This site on large ribosomal subunit protein bL27 posed a mixed chemical problem: a binder had to cover nonpolar side chains on strands and loops while accommodating exposed backbone and several charged residues beside them. All structures and binding effects here were predicted by computation, and none was measured.

Target sequence: MSKTKQGGKTRQQSPRPGKRLGLKHFGGAQVTTGMILMRQRGTKIRPGTGVGLGRDHTMFALKSGTVTFKQKHSRQYITVN

Starting design, a 64-residue minibinder with three helices: GPPDELSPELLEMLEDMGPEFVRRVRAVWRAEGTAKSFREVLREILEAALPAWRRIRRERRRRQ

Predicted structure:
């Protein structure tokens, strides 16, 4: 029985407070216009600069750039700078 | 067609996204300082997101 090959990349990410989210890209990732940044069932993460919001709370990059997560007060934002 | 013309499918997409999406696209357009018109930039963004939006729309229609 052969094992399914995982990616060759070691993941280094601190746990975040609260619920796990359906992230498609890590903080620091480079994205381009139209890429899905995340899909979520609620509104836990809010769109910041450079991010658009779809009808089912799917978030898209509106520009090319680097993904950054920022927290303001008790709210978390995903941005593309 | 002209670079700022929206196809019927892109018009449907724009209507589905709503005014907050448009405001966010306008903010990006202003910040970039491009020679392109707002509508040209809007079209480019809609086209780039179109494959993902088609997938979401298909999921939504199946639930009806």

A script made each mutant from the current lead, initially the starting design. Replacements were always in the binder, and were carried forward only when a mutant took the lead.

## Mutant 1: E15D, V28R

Glu15 in helix 1 had no steady target contact, while Val28 in helix 2 rested on target Leu62. With E15D and V28R, predicted binding fell sharply. No reliable bound arrangement emerged, so a cost from placing charge against Leu62 was only a possibility.

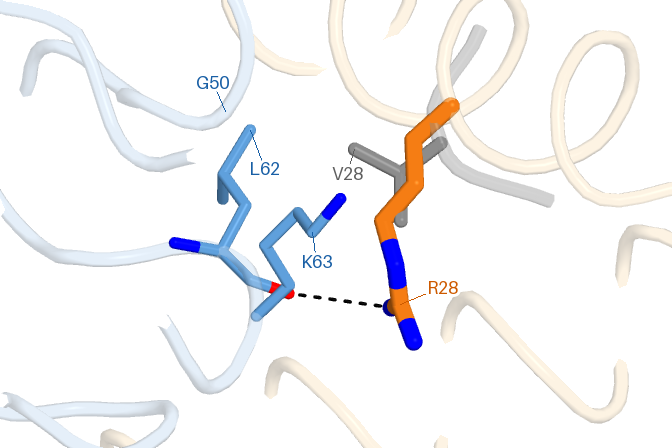
V28R near target Gly50, Leu62 and Lys63, with the old side chain gray, the new one orange and target residues blue. The close-ups each come from a single predicted structure, whose polar contacts are dashed; the text goes by what most predictions agree on, which may be fewer bonds.

## Mutant 2: E20H, F21I, E32M

In helix 2, Glu20 grazed target Pro47 and Leu53, Phe21 lay against target Leu62, and Glu32 brushed target Lys63. Relative to the current lead, the three replacements made the modelled interaction much weaker. The new contacts were uncertain, but isoleucine may have covered less nonpolar surface than the ring.

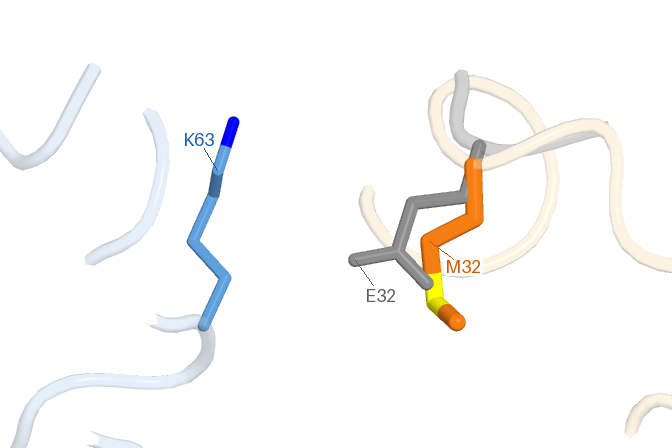
E32M, overlaid on the earlier design's pose, near target Lys63.

## Mutant 3: I45F, A49E, E59R

In helix 3, Ile45 touched target Thr33 and Leu62, Ala49 met target Phe60, and Glu59 formed a salt bridge with target Arg39. This mutant's affinity was estimated to be far below the current lead's. It could not be placed reliably. Crowding, a buried carboxylate and repulsion from Arg39 were all plausible causes.

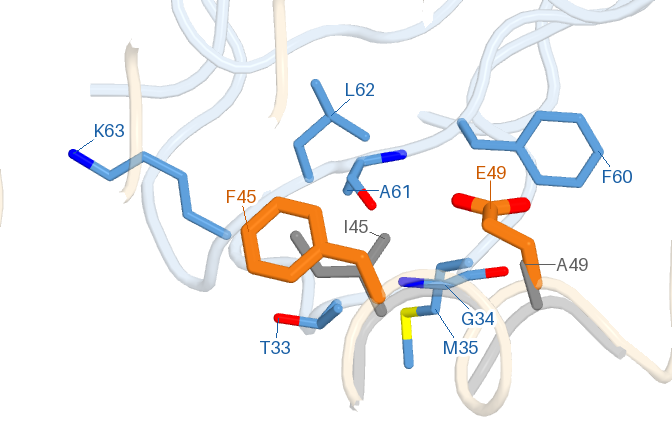
I45F and A49E, overlaid on the earlier pose, near target Thr33, Phe60 and Leu62.

## Mutant 4: E20G, E32R

Both glutamates made only glancing contacts, Glu20 with target Pro47 and Leu53, and Glu32 with target Lys63. Computed binding went down with E20G and E32R. Gly20 had no steady partner, and Arg32 skimmed target Thr33, Leu62 and Lys63. Glycine's flexibility may have loosened helix 2.

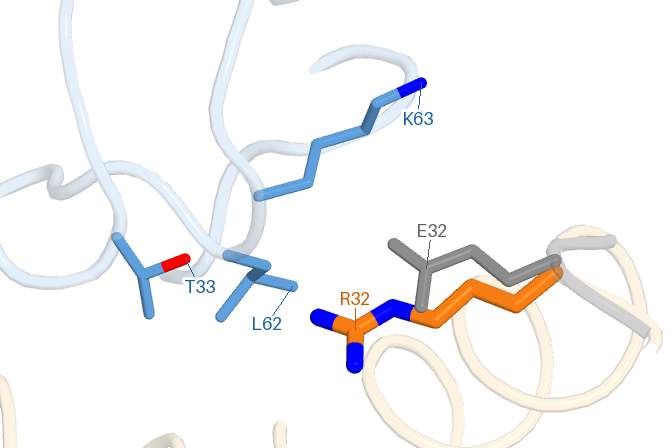
E32R beside target Thr33, Leu62 and Lys63.

## Mutant 5: L6F, R24K

Loop residue Leu6 had no lasting target contact. Arg24 in helix 2 hydrogen-bonded to the backbone of target Pro47, Gly48 and Val51, and leaned on that proline. The replacements left the predicted interaction far weaker than the current lead's, with no dependable geometry. Lysine retains the charge but probably could not span the same carbonyls as arginine's broad guanidinium group.

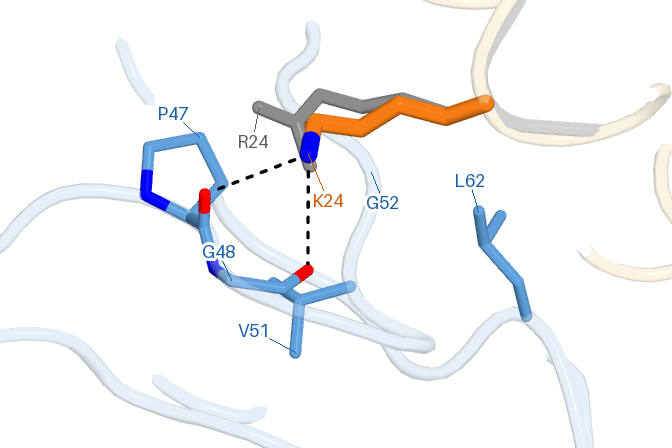
R24K beside target Pro47, Gly48 and Val51.

## Mutant 6: R24L, R60K

Arg24 held the target backbone, while Arg60 in helix 3 sat near the like charge of target Arg55. Estimated affinity with R24L and R60K was much lower than the current lead's. The complex was poorly defined. Leucine's side chain cannot donate hydrogen bonds, and Lys60 would presumably have preserved any repulsion.

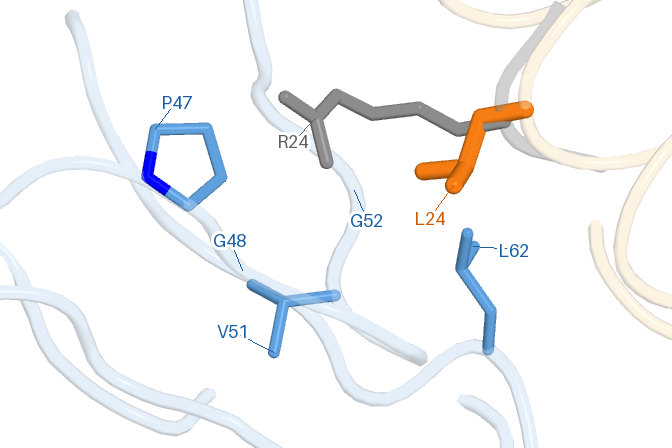
R24L, overlaid on the earlier pose, near target Pro47, Gly48 and Val51.

## Mutant 7: V25M, R60Y

Val25 in helix 2 pressed against target Leu62, and Arg60 neighboured target Arg55. Predicted binding dropped steeply with V25M and R60Y. No trustworthy pose resulted. Any relief of charge repulsion may have been outweighed by the difficulty of fitting the longer methionine or the rigid tyrosine.

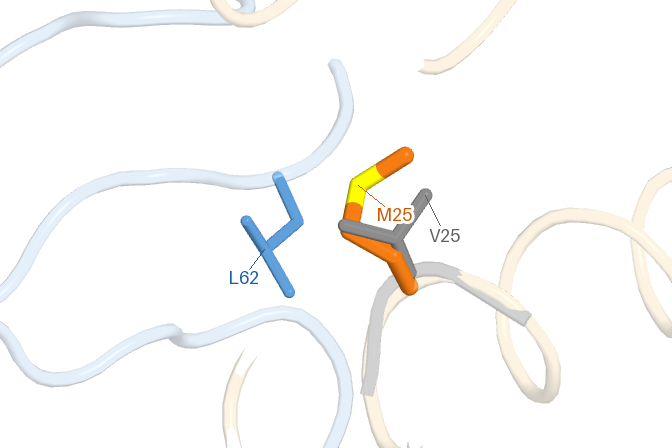
V25M beside target Leu62.

## Mutant 8: R24F, A48L

Arg24 bonded to the target backbone, and Ala48 in helix 3 sat against target Thr33. Compared with the current lead, R24F and A48L greatly weakened the computed interaction. The binder's position was unresolved. Lost hydrogen bonds or crowding at Thr33 could each have contributed.

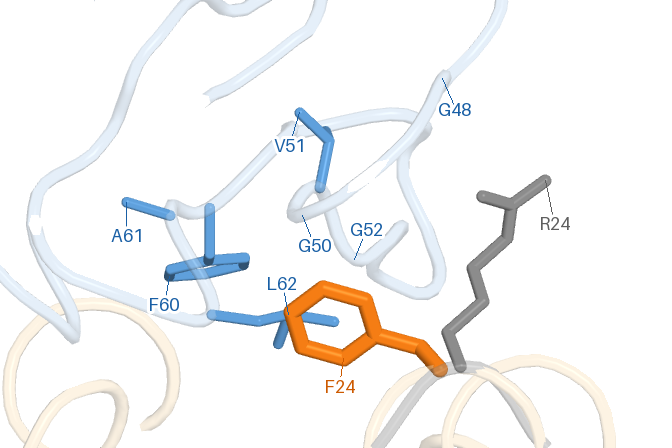
R24F, overlaid on the earlier pose, near target Gly48, Val51 and Leu62.

## Mutant 9: E32Q, A48G, A49L

Glu32 lightly touched target Lys63, while Ala48 and Ala49 met target Thr33 and Phe60, respectively. The mutant's expected affinity was far below the current lead's. Its contacts could not be assigned. Glycine removed a packing methyl group, and leucine may have been too large beside Phe60.

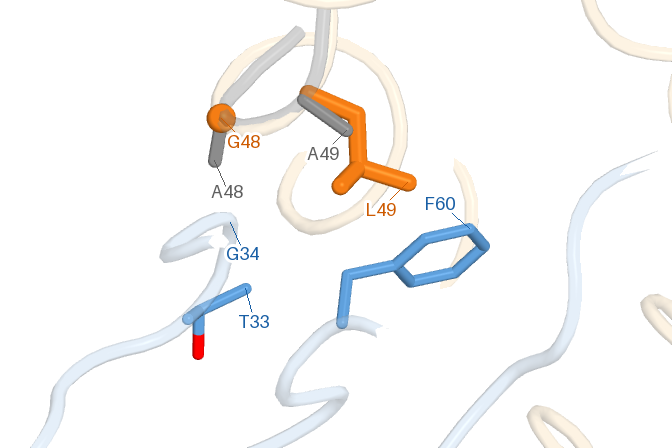
A49L and A48G near target Thr33, Gly34 and Phe60.

## Mutant 10: R24M, E59D

Arg24 supplied hydrogen bonds to the target backbone, and Glu59 paired with target Arg39. With R24M and E59D, modelled binding declined heavily. No convincing complex formed. Methionine lacks arginine's donor groups, and the shorter aspartate may have struggled to reach Arg39.

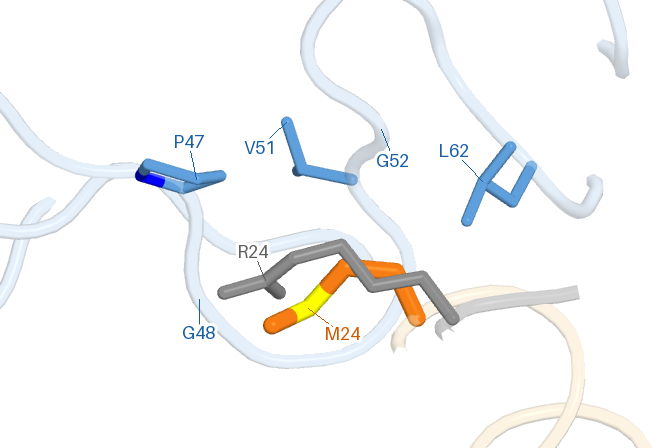
R24M beside target Pro47, Gly48 and Val51.

## Mutant 11: F21L, I56W

Phe21 contacted target Leu62, and Ile56 in helix 3 contacted target Thr58. Relative to the current lead, F21L and I56W made the predicted interaction much weaker. The pose was uncertain, but leucine may have left a gap while tryptophan overfilled its space.

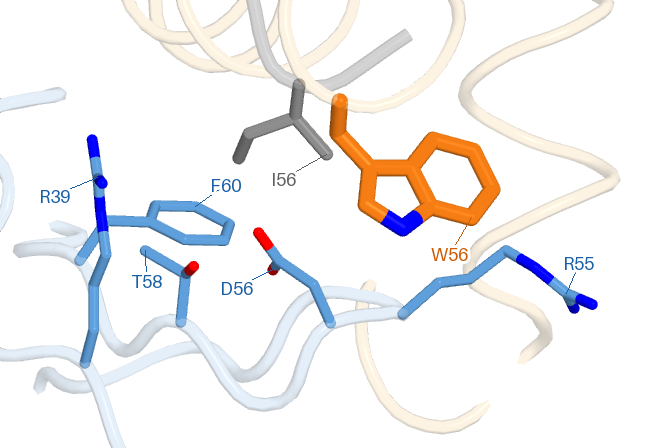
I56W near target Arg39, Thr58 and Phe60.

## Mutant 12: D16E, I56T

Asp16 in helix 1 lay against target Arg55 in a salt bridge, and Ile56 rested on target Thr58. Affinity with D16E and I56T was estimated to be far lower than the current lead's. No reliable contacts emerged. Glutamate's extra length may have disturbed the charge pair, and threonine offered less nonpolar surface.

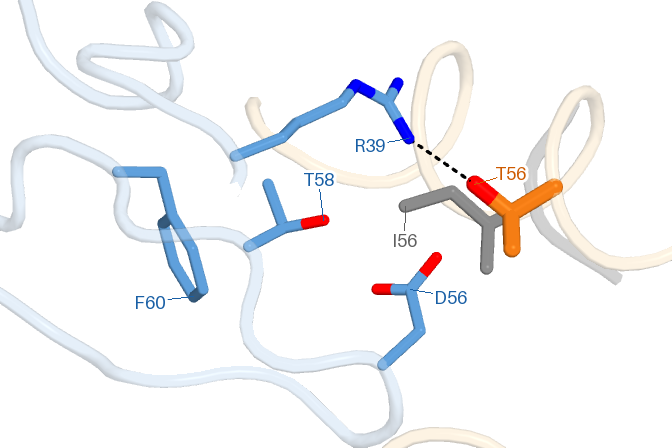
I56T near target Arg39, Asp56, Thr58 and Phe60.

## Mutant 13: L11R, E32R

Leu11 in helix 1 had no steady target partner, and Glu32 just reached target Lys63. Predicted binding went up with L11R and E32R, and this mutant became the current lead. Arg11 made no lasting contact and Arg32 only brushed target Leu62, so these contacts did not explain the gain. E32R had also appeared in mutant 4, suggesting that its accompanying replacement mattered.

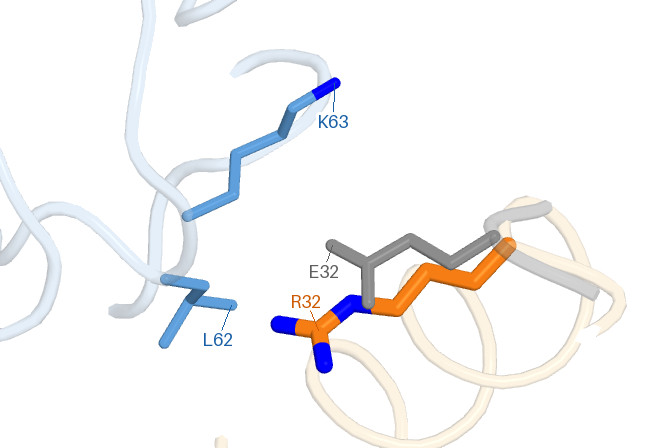
E32R beside target Leu62 and Lys63.

## Mutant 14: E15D, V28R

In the new lead, Glu15 made a backbone hydrogen bond with target Arg55, and Val28 still touched target Leu62. E15D and V28R made the computed interaction far weaker than the current lead's. Asp15 kept the bond, while Arg28 lay against target Leu62 and Lys63, where like charges may have repelled. Binder Phe21 gained contact with target Leu53, but binder Ile56 left target Thr58.

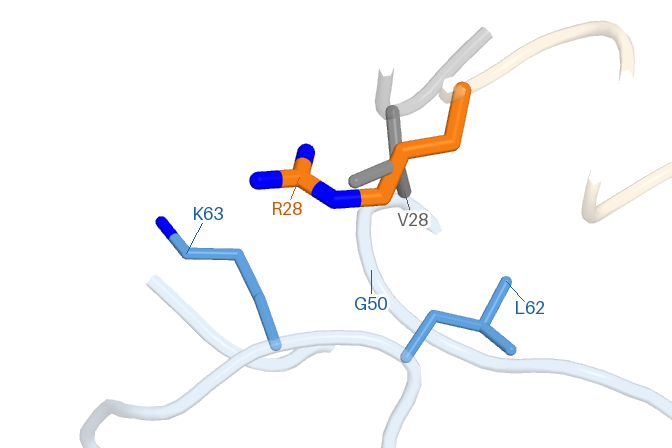
V28R near target Gly50, Leu62 and Lys63.

## Mutant 15: R24W, V28N

Arg24 engaged the target backbone, and Val28, one helical turn along, covered target Leu62. The mutant's estimated affinity was much lower than the current lead's. Its placement was unreliable. Tryptophan probably could not reproduce arginine's hydrogen bonds, and asparagine brought a polar amide to a nonpolar contact.

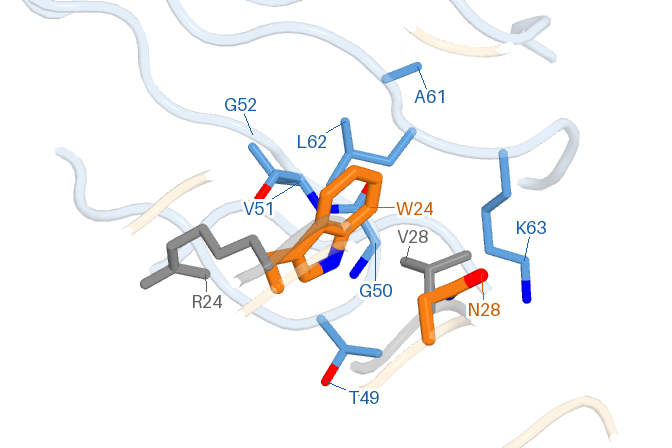
R24W and V28N, overlaid on the earlier pose, near target Val51, Leu62 and Lys63.

## Mutant 16: A48V, R63D

Ala48 touched target Thr33, and Arg63, late in helix 3, lay near the like charge of target Arg41. With A48V and R63D, predicted binding fell a long way. No clear pose emerged. Aspartate should suit a nearby arginine, so valine's branched bulk was a plausible cause, though the two were not tested separately.

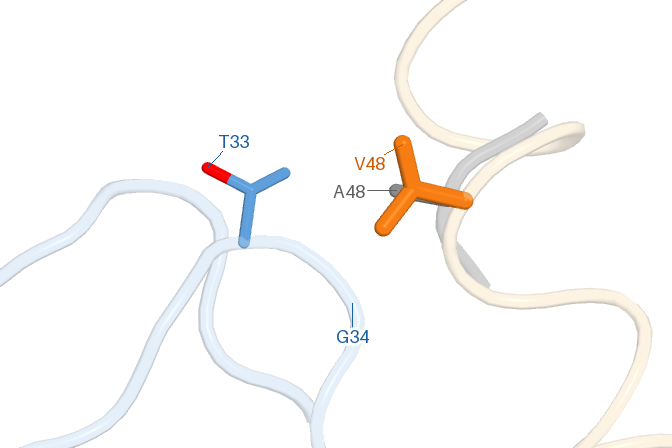
A48V beside target Thr33 and Gly34.

## Mutant 17: F21L, A49G, R60Q

Phe21 met target Leu62, Ala49 fitted against target Gly34 and Phe60, and Arg60 now grazed target Asp56. Against the current lead, these replacements weakened the modelled interaction greatly. The new interface was undefined. Trimming two nonpolar side chains may have left the packing too loose.

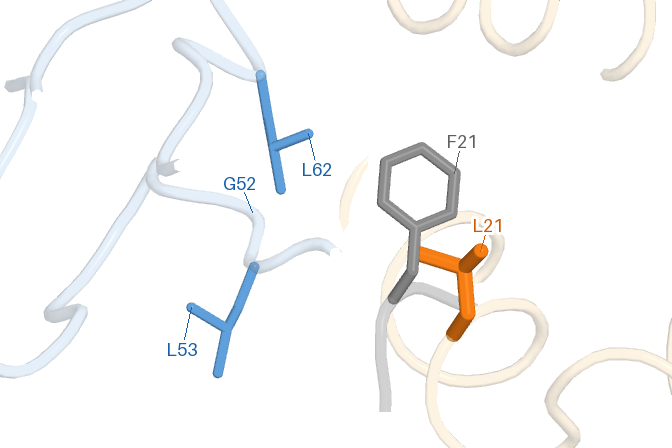
F21L, overlaid on the earlier pose, near target Gly52, Leu53 and Leu62.

## Mutant 18: E15D, V28R, S37P

Glu15 had its backbone hydrogen bond with target Arg55, Val28 touched target Leu62, and loop residue Ser37 had no steady target contact. This mutant's affinity was estimated to be higher than the current lead's, and all three replacements were kept.

Asp15 retained the bond, and Arg28 lay along target Leu62 and Lys63 without the close approach of charges seen in mutant 14. Binder Phe21 gained target Leu53, while binder Val25 lost target Leu62. Only S37P separated this mutant from mutant 14, so it accounted for the reversal. Proline made no steady target contact itself, but may have stiffened the loop between helices 2 and 3 and adjusted how Arg28 was presented.

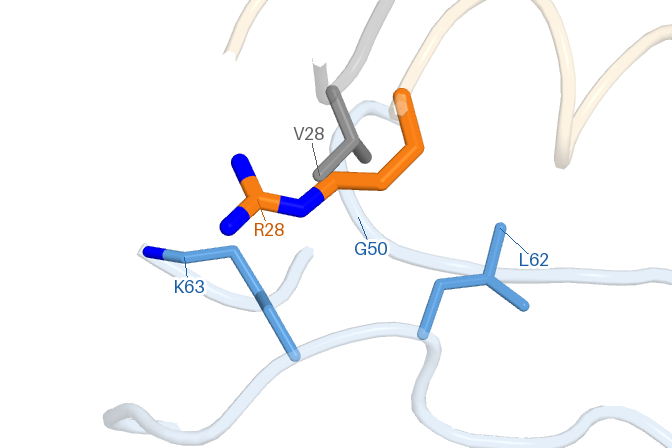
V28R near target Gly50, Leu62 and Lys63.

## Mutant 19: L14A, R62A

Neither Leu14 in helix 1 nor Arg62 in helix 3 touched the target consistently. Computed binding rose with L14A and R62A, and both were kept. The alanines also lacked steady contacts, but binder Phe21 gained target Phe60 as binder Ile45 lost target Leu62. The benefit was probably indirect, perhaps a small resettling of the helices.

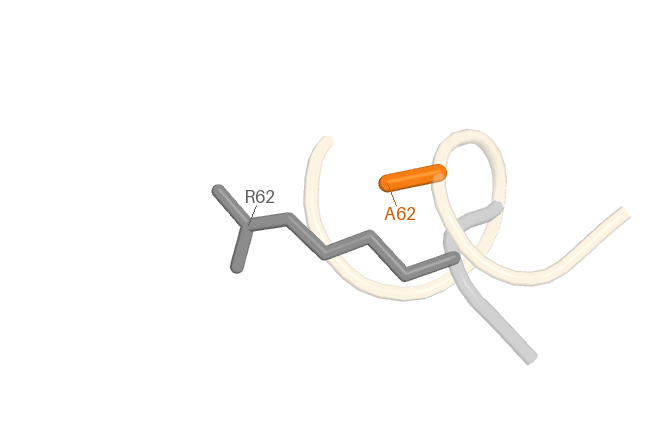
R62A, with no target residue close enough to be drawn.

## The final design and what the predictions favored

The best design overall was mutant 19, carrying L11R, L14A, E15D, V28R, E32R, S37P and R62A. It was predicted to bind far better than the starting design, with a confidently modelled interface.

Final sequence: GPPDELSPELREMADDMGPEFVRRVRARWRARGTAKPFREVLREILEAALPAWRRIRRERRARQ

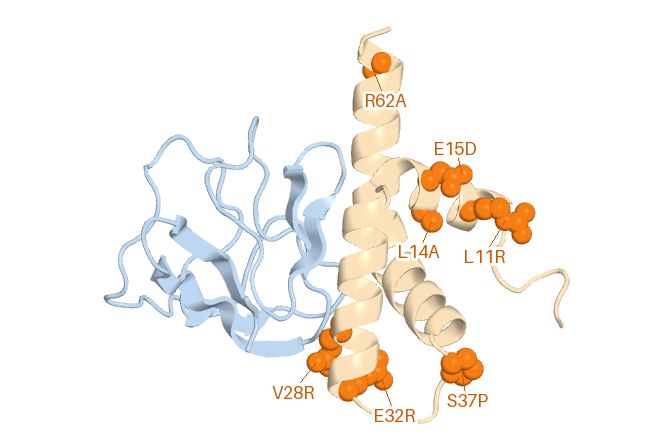
The whole final complex, with the target pale blue, the binder pale orange and side chains that differ from the start as orange spheres.

On helix 2, the predictions favored arginine at binder position 24, hydrogen-bonding to the backbone of target Pro47, Gly48 and Val51, and phenylalanine at 21, covering target Gly52, Leu53, Phe60 and Leu62. Compact Val25 touched target Leu62 again in the final model. Position 28 accepted valine, or arginine when accompanied by binder Pro37.

On helix 3, they favored small alanines at 48 and 49 against target Thr33, Gly34 and Phe60, flanked by nonpolar Ile45, Ala52 and Ile56. Complementary charges completed that end, with binder Glu59 and Arg60 paired to target Arg39 and Asp56. On helix 1, Asp15, Asp16 and Met17 held target Arg55 through backbone hydrogen bonds, and Met17 also covered target Gly54 and Phe60.

The predictions disfavored mutants that replaced binder Arg24, shrank Phe21, altered Ala48, Ala49, Ile56 or Glu59, or put glycine in a helix. Those replacements always came with others, so each caution was an inference from a recurring pattern.